The target is a LytTR family DNA-binding domain-containing protein from Anaerococcus, possibly just one domain of it. Its binding site spans helices, strands and loops, and the binder is a 76-residue miniprotein.

Target: MKVEIVVDKNLKEKEIIIKTPEIDQESLDIKEKILANEMEVLSGIYDDKLEIISPDDIIRIYAKDKKVYTVTDEKTYLMKLPLYKIEDYLGYKNFVRISNSEIINLDKTKNFDFKYLGTISCTMVNGDICFVSRRAMKKVREILGV

Starting binder: DEAFLTQYEFFDRWARRNGVSQSFKDGFKEALAFLDPDGEISEAELESAADGFSPENLELARAFAREWNAFIRRNA

Backbone model:
């Protein structure tokens, strides 16, 4: 796949063109990921106030009791977006969906533990321990090269 | 390999094969976050996760659950 930036001073706004020999699912998936990133900022609620969240501060994001939360070093935010949309927003960052209900930031992961047969856990930099679902283990091993 | 599909991957394939509306796809992708990723979906779990679905969309959710449950039993 080739990617290039072409400067055209006559444009009023950026445009993205996907050139493909035929329409296929890969091309549609790329288009959807790009459109999901049109959201300018990620925000969440803390102490009844809406705050902007930098993706670089995110440790993990999880779903519980019909709500979605984003954990940073200092705060846990209540999110107004469903988990899959937040995943799409973070698409090119080093985030991994480890179960139906949880996404971790690999850049904020301290270690992965394979000590117990048939399980994978991880410890985040803030001390949180997260568990990889059985059906997500193959993808996680591939990402880690193990 | 189909034997190792996550529930999200299985749903994406099922939804495409069955031509479901974008509205249903979006609603159920959100609901999947509250379902057991590795086990069968009970009726109680499905009704809880799909709370607020129209009767039509709830029947689609049940159709998915039946196929997912059959898949899980085959690949247990």
């Amino acid at each position: 796949m080739k990617v290039e930036i072409v400067v055209d001073k006559n444009l009023k706004e950026k445009e993205i063109i996907i050139k493909t020999p035929e329409i296929d699912q890969e091309s549609l998936d790329i288009k959807e990921k790009i459109l999901a990133n049109e959201m300018e900022v990620l925000s969440g609620i803390y102490d009844d106030k809406l705050e902007i969240i930098s993706p670089d501060d995110i440790i993990r994001i999880y779903a519980k009791d019909k709500k979605v939360y984003t954990v940073t070093d200092e705060k846990t935010y209540l999110m107004k977006l469903p988990l899959y949309k937040i995943e799409d927003y973070l698409g090119y960052k080093n985030f991994v969906r480890i179960s139906n209900s949880e996404i971790i930031n690999l850049d904020k992961t301290k270690n992965f533990d394979f000590k117990y047969l048939g399980t994978i856990s991880c410890t985040m930099v803030n001390g949180d321990i997260c568990f990889v679902s059985r059906r997500a283990m193959k993808k996680v091993r591939e990402i880690l090269g193990v | 390999d189909e034997a190792f599909l996550t529930q999200y991957e299985f749903f994406d394939r099922w939804a495409r094969r069955n031509g479901v509306s974008q509205s249903f796809k979006d609603g159920f992708k959100e609901a999947l976050a509250f379902l057991d990723p590795d086990g069968e979906i009970s009726e109680a779990e499905l009704e809880s996760a799909a709370d607020g679905f129209s009767p039509e969309n709830l029947e689609l959710a049940r159709a998915f659950a039946r196929e997912w449950n059959a898949f899980i039993r085959r690949n247990a």

The site is rich in positive charge, including target K64, K66, R97, R134, R135 and K138, with polar N100 and S133 and aromatic Y84 also in play. Every structure and binding change here is computed, with nothing measured in the lab. All swaps are in the binder.

## Trial 1: T6Q, Y8N and D36Y

Q: In what direction, if any, would T6Q, Y8N and D36Y together move predicted binding?

A: Sharply downward. The variant has no reliable pose. Binder Y8 had packed against target R97 and N100 and hydrogen-bonded to R97, while T6 and D36 only brushed the target. Losing the aromatic ring is a plausible cause, but the swaps cannot be separated.

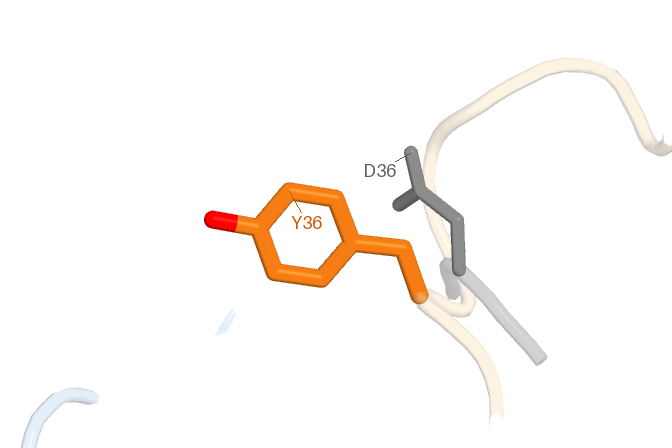
D36Y, overlaid on the earlier pose with no target residue near enough to draw; close-ups show old side chains in gray, new ones in orange and target residues in blue. The close-ups each come from a single predicted structure, whose polar contacts are dashed; the description keeps to bonds found in a majority of the models.

## Trial 2: L5Q, D51N and I72V

Q: Say we engineer in L5Q, D51N and I72V. Predicted gain, loss, or no real change?

A: Loss. Binder position 5 gives up its backbone hydrogen bond to target R135, and the shorter V72 hardly reaches that arginine. N51 loses a faint touch on target K66. Binder T6 now rests against target A136, but a looser hold on R135 may outweigh that.

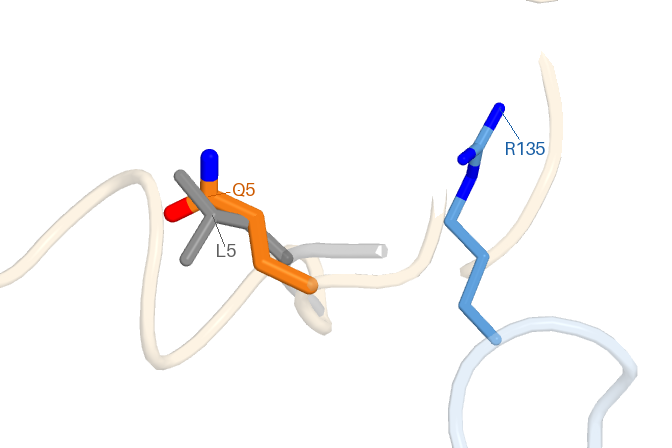
L5Q beside target R135.

## Trial 3: F4D

Q: Does F4D bring stronger predicted binding than the starting design?

A: No, it matches. In this binder loop, aspartate lies against target K138 as phenylalanine did, and adds a salt bridge. The charges suit each other, but an exposed ion pair competes with water and may be worth little.

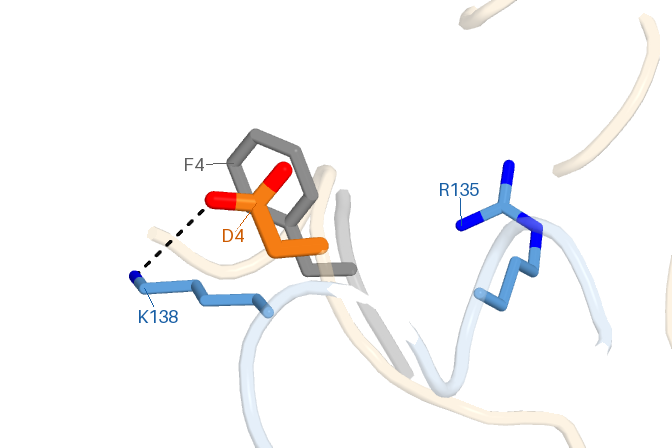
F4D with target R135 and K138.

## Trial 4: D36Q

Q: Is the D36Q variant predicted to be the better binder?

A: No, comparable. Either side chain only grazes target N100 from this loop, so the charge seems dispensable. Binder T6 settles against target R135, to no evident benefit.

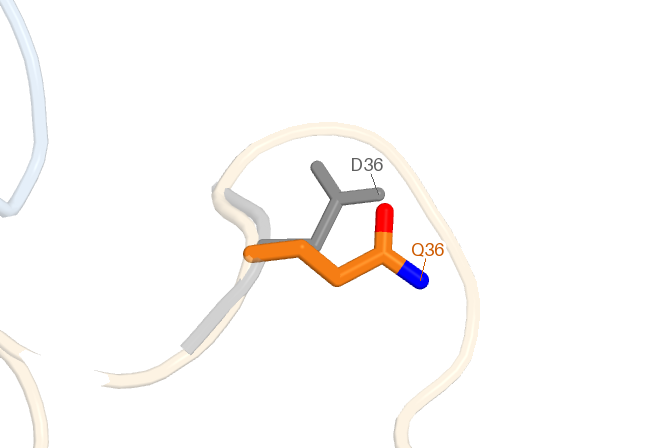
D36Q, with no target residue close enough to draw.

## Trial 5: P37D

Q: Which way, if any, does P37D move predicted binding?

A: Upward. Proline simply rested against target N100 and S133. Aspartate still packs against N100, and hydrogen-bonds to its backbone and to S133. Satisfying this polar patch probably explains the gain, even though binder Y8 loses its bond to target R97 and its packing on N100. This becomes the best design so far.

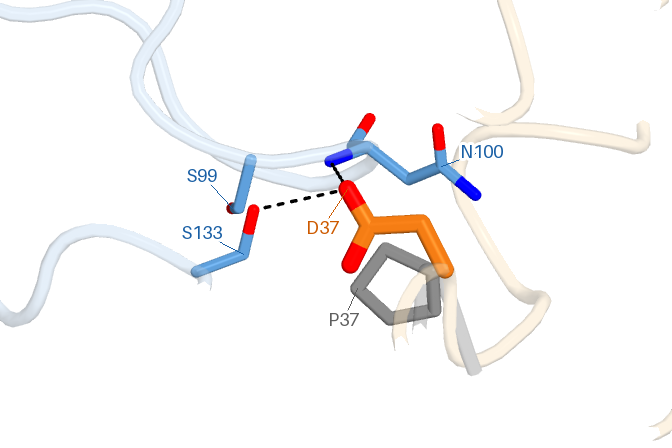
P37D among target S99, N100 and S133.

## Trial 6: T6M, F34D and D37T

Q: Say we add T6M, F34D and D37T. Is a gain, a loss or no real change expected?

A: A large loss, with no dependable pose. Binder T6 had sat against target R135 and A136, F34 against A63, K64, K66 and K67, and D37 had bonded to N100 and S133. Separate patches are disturbed at once, so no single swap can be blamed.

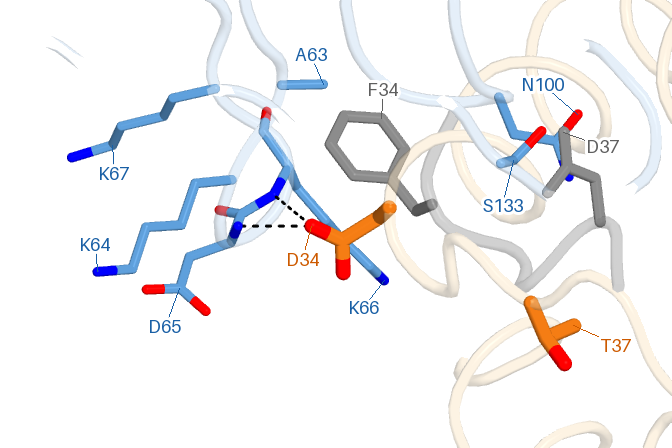
F34D and D37T with target A63, K64, D65, K66, K67, N100 and S133.

## Trial 7: Q7N

Q: Does Q7N give stronger predicted binding than the best design so far?

A: No, it weakens. The shorter amide in binder helix 1 still hydrogen-bonds to target N100. Binder Y8 regains its lost contacts and D37's backbone bonds to target R135, but D38 lets go of the backbone of target R134 and R135, and F71 leaves R135. Reaching N100 with a shorter arm may pull the binder out of position.

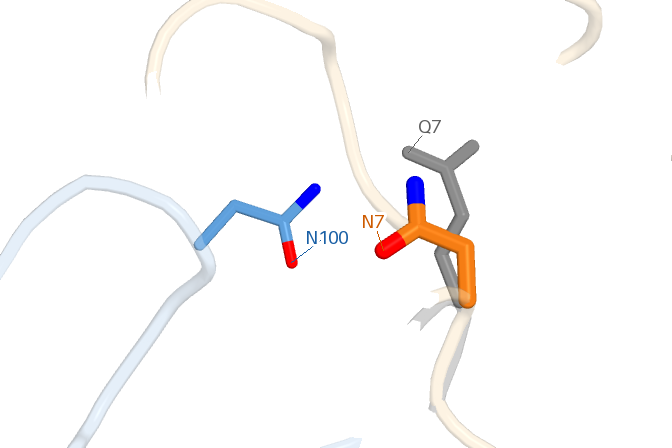
Q7N beside target N100, with the old binder overlaid on the new pose.

## Trial 8: L35I

Q: Is the L35I variant predicted to bind better?

A: Yes, better. This loop residue bonds to target N100 through its backbone, before and after. The differences lie elsewhere: binder Y8 recovers its bond to target R97 and its packing on N100, and D37 now leans on target R135. Isoleucine branches close to the backbone, which may steady the loop. L35I joins P37D in the best design so far.

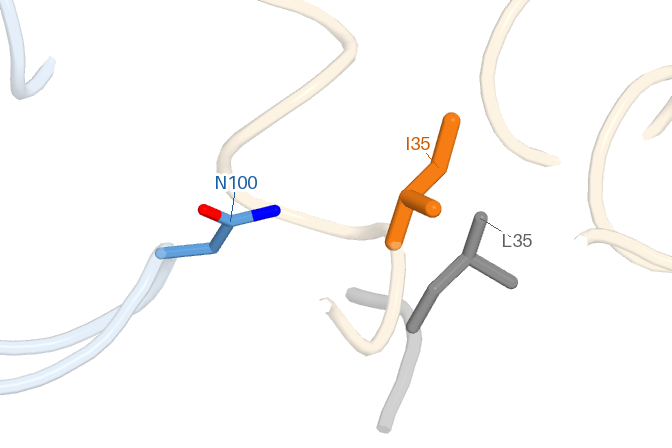
L35I beside target N100.

## Trial 9: I35V

Q: In what direction, if any, would I35V shift predicted binding?

A: It stays put. The backbone bond to target N100 remains. Valine branches as isoleucine does, which fits the idea that shape matters more here than size. I35 stays.

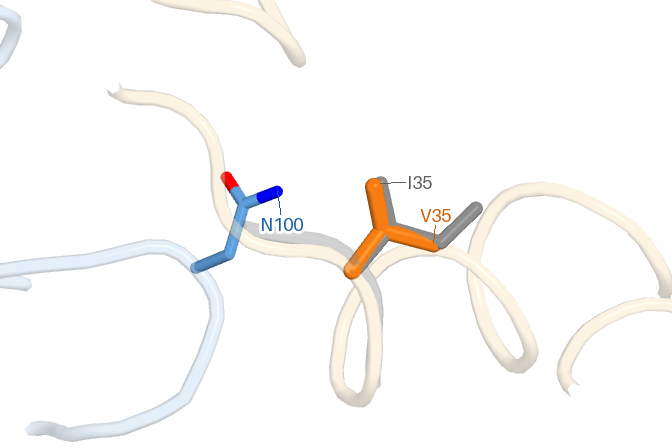
I35V beside target N100.

## Trial 10: F71Q

Q: Say we put in F71Q. Predicted gain, loss, or neither?

A: No real change. In binder helix 4, a ring lying against target R135 becomes an amide that hydrogen-bonds to it. Binder E9 gains a salt bridge to target K139, while A3, D37 and D38 each lose a contact with R135. The trades appear to cancel.

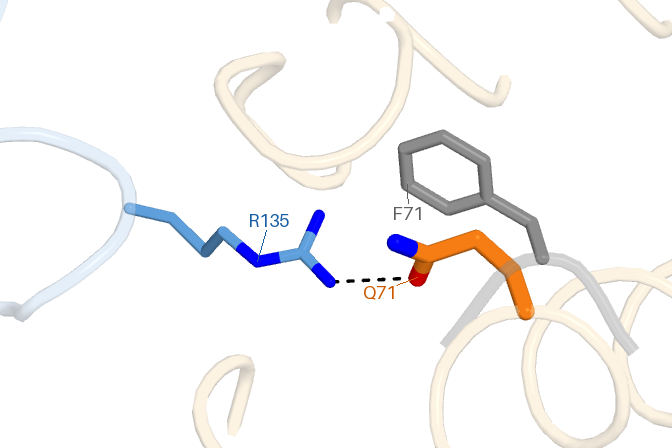
F71Q beside target R135.

## Trial 11: S48D

Q: Does S48D strengthen predicted binding?

A: No, it holds level. This residue in binder helix 3 bonds to target K66 through its backbone, and the new charge forms no salt bridge with that lysine. Binder E9 pairs with target K139, while W68 slips off target R135.

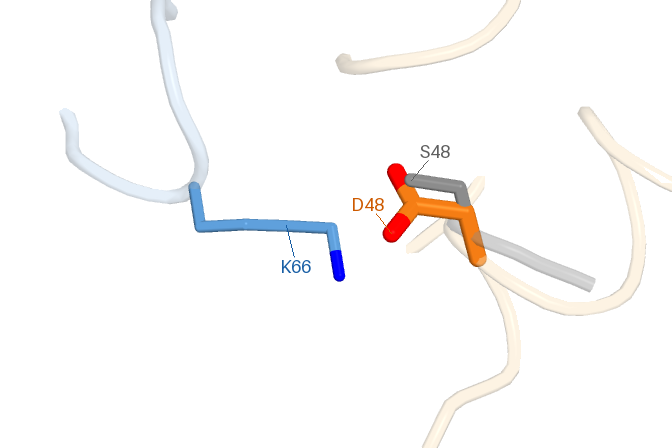
S48D beside target K66.

## Trial 12: F34Q

Q: Is the F34Q variant predicted to be the better binder?

A: No, worse. From binder helix 2, phenylalanine covered target A63, K64, K66 and K67. Glutamine bonds to the backbone of target D65 and K66 but packs only against K66. Binder E30, A33 and D37 lose packing on target Y84, L83 and R135 respectively, though I72 gains some on R135. Lysines have long greasy stems, and this patch seems to prefer a broad ring to extra hydrogen bonds.

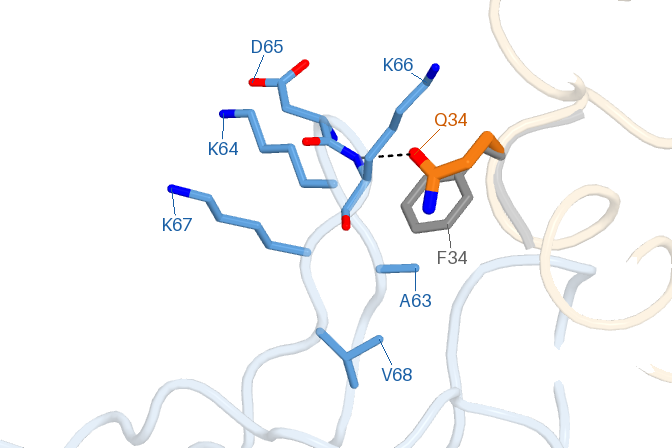
F34Q with target A63, K64, D65, K66, K67 and V68.

## Trial 13: E30F, A33L and F34D

Q: Where do E30F, A33L and F34D together take predicted binding?

A: Far downward, and no convincing pose emerges. All sit on binder helix 2, where E30 had packed against target P82 and Y84, A33 against L83, and F34 against the lysine patch. Losing F34 is suspect, given trial 12, but bulkier neighbours could also crowd the interface.

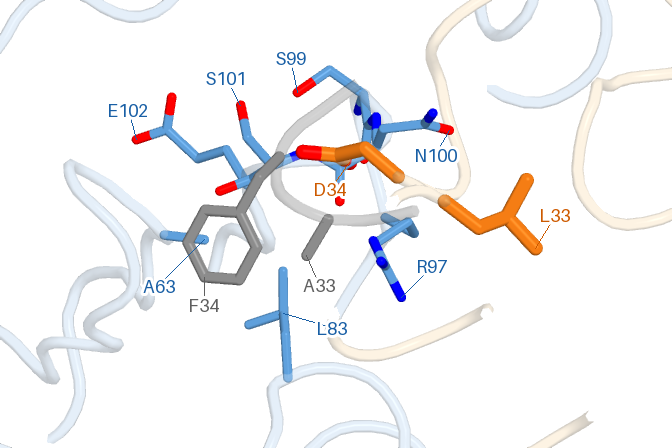
F34D and A33L overlaid on the earlier pose, with target A63, L83, R97, S99, N100, S101 and E102.

## Trial 14: D26E

Q: Say we introduce D26E. Does the prediction show gain, loss, or no real change?

A: No real change. Either acid only skims target Y84 from binder helix 2, so added length seems to buy nothing. Binder E30 stops packing against Y84 without apparent cost.

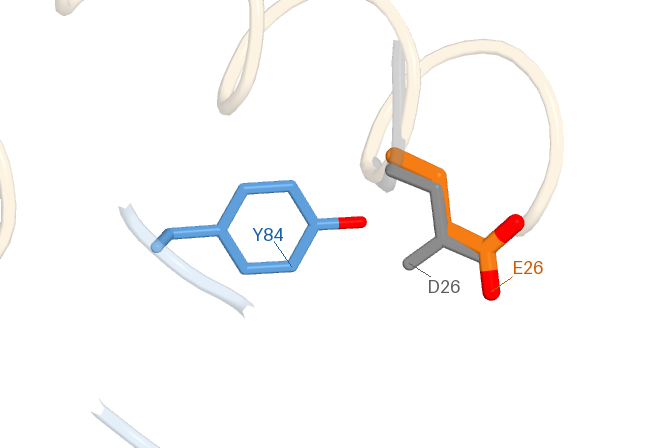
D26E near target Y84.

## Trial 15: E9R, K29M and L32A

Q: Do E9R, K29M and L32A bring stronger predicted binding?

A: No, it weakens. Binder position 9 has no lasting target contact either way, M29 still lies against target Y84, and A32 keeps the backbone bond to target N100. Yet binder F4 leaves target K138 and Y8 leaves target R97. Alanine may undersupport the fold, or arginine may be unwelcome near a positive surface; this trial cannot tell.

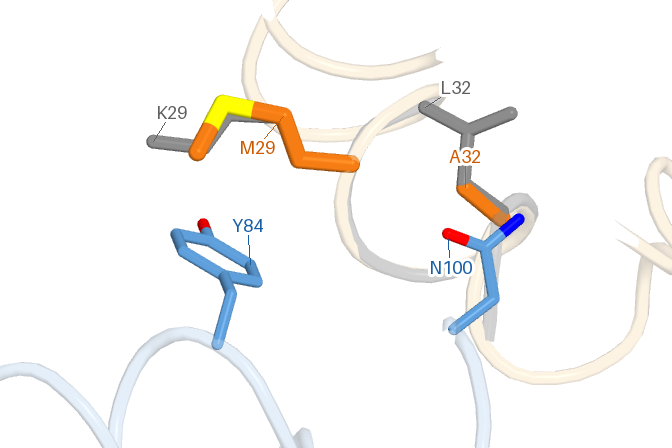
K29M and L32A with target Y84 and N100.

## Trial 16: F4D, L32M and F71Q

Q: Is the variant with F4D, L32M and F71Q predicted to bind better?

A: Yes, better. Binder D4 adds a salt bridge to target K138, Q71 hydrogen-bonds to target R135, and M32 keeps the backbone bond to target N100. Binder A3 and D37 lose contacts with R135. F4D and F71Q were each neutral alone, and L32M is untested alone, so the credit belongs to the combination. All three carry into the best design so far.

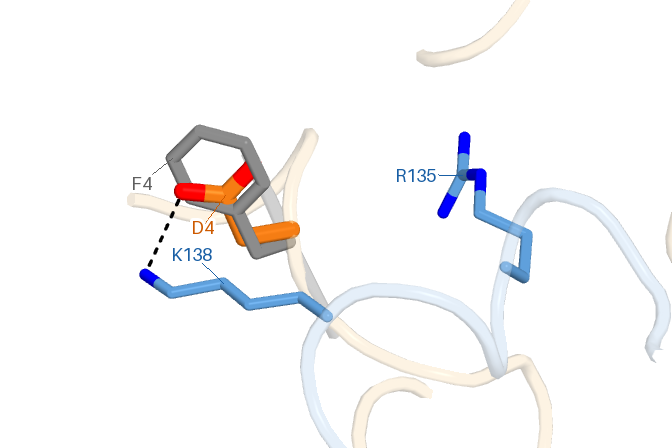
F4D with target R135 and K138.

## Trial 17: D4Q

Q: Which way, if any, does D4Q move predicted binding?

A: Neither way. Glutamine loses the salt bridge but still lies against target K138. As in trial 3, the ion pair seems optional. D4 stays.

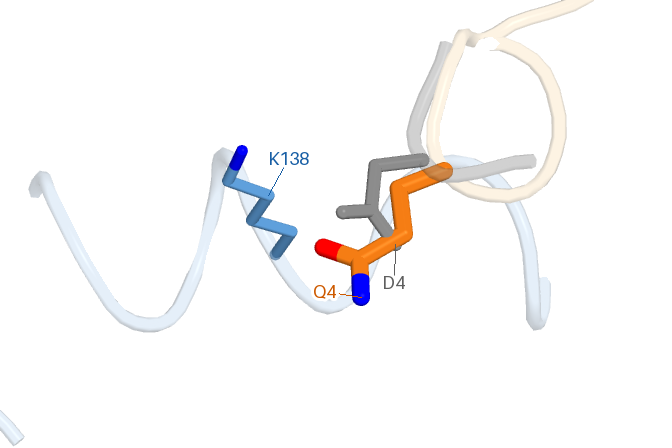
D4Q beside target K138.

## What this target wants

The overall best design comes from trial 16 and carries F4D, L32M, L35I, P37D and F71Q. Its modelled interface is confident, and its predicted binding is far better than the start's.

Final binder: DEADLTQYEFFDRWARRNGVSQSFKDGFKEAMAFIDDDGEISEAELESAADGFSPENLELARAFAREWNAQIRRNA

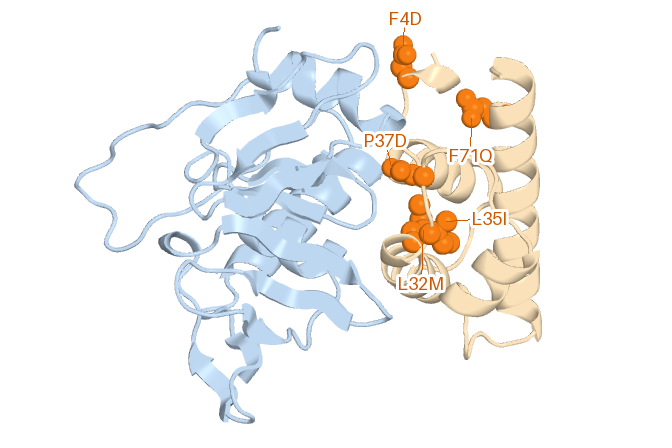
The final complex, with the target pale blue, the binder pale orange and side chains that differ from the start as orange spheres.

The predictions favor a binder that surrounds target N100. That means glutamine rather than asparagine at binder position 7, backbone bonds from 32 and 35, a branched isoleucine or valine at 35, and aspartate at 37, which also bonds to target S133. Binder D38 holds target R134, while Y8 covers target R97, though its hydrogen bond comes and goes.

They also favor phenylalanine at binder position 34, against the target's lysine stems, with K29, E30 and A33 resting on the target's P82 to Y84 stretch. Target R135 is held by the binder's L5 backbone, W68 and position 71, where a ring or an amide serves. Positions 4, 26, 36 and 48 tolerate the swaps tried.

Avoid shortening Q7 or making F34 polar, and be wary of trimming Y8, L32 or I72, although those changes were only tried in groups. Despite the positive surface, adding an acid does not reliably improve predicted binding: alone, it helps only at position 37, where it finds well-placed hydrogen-bond partners.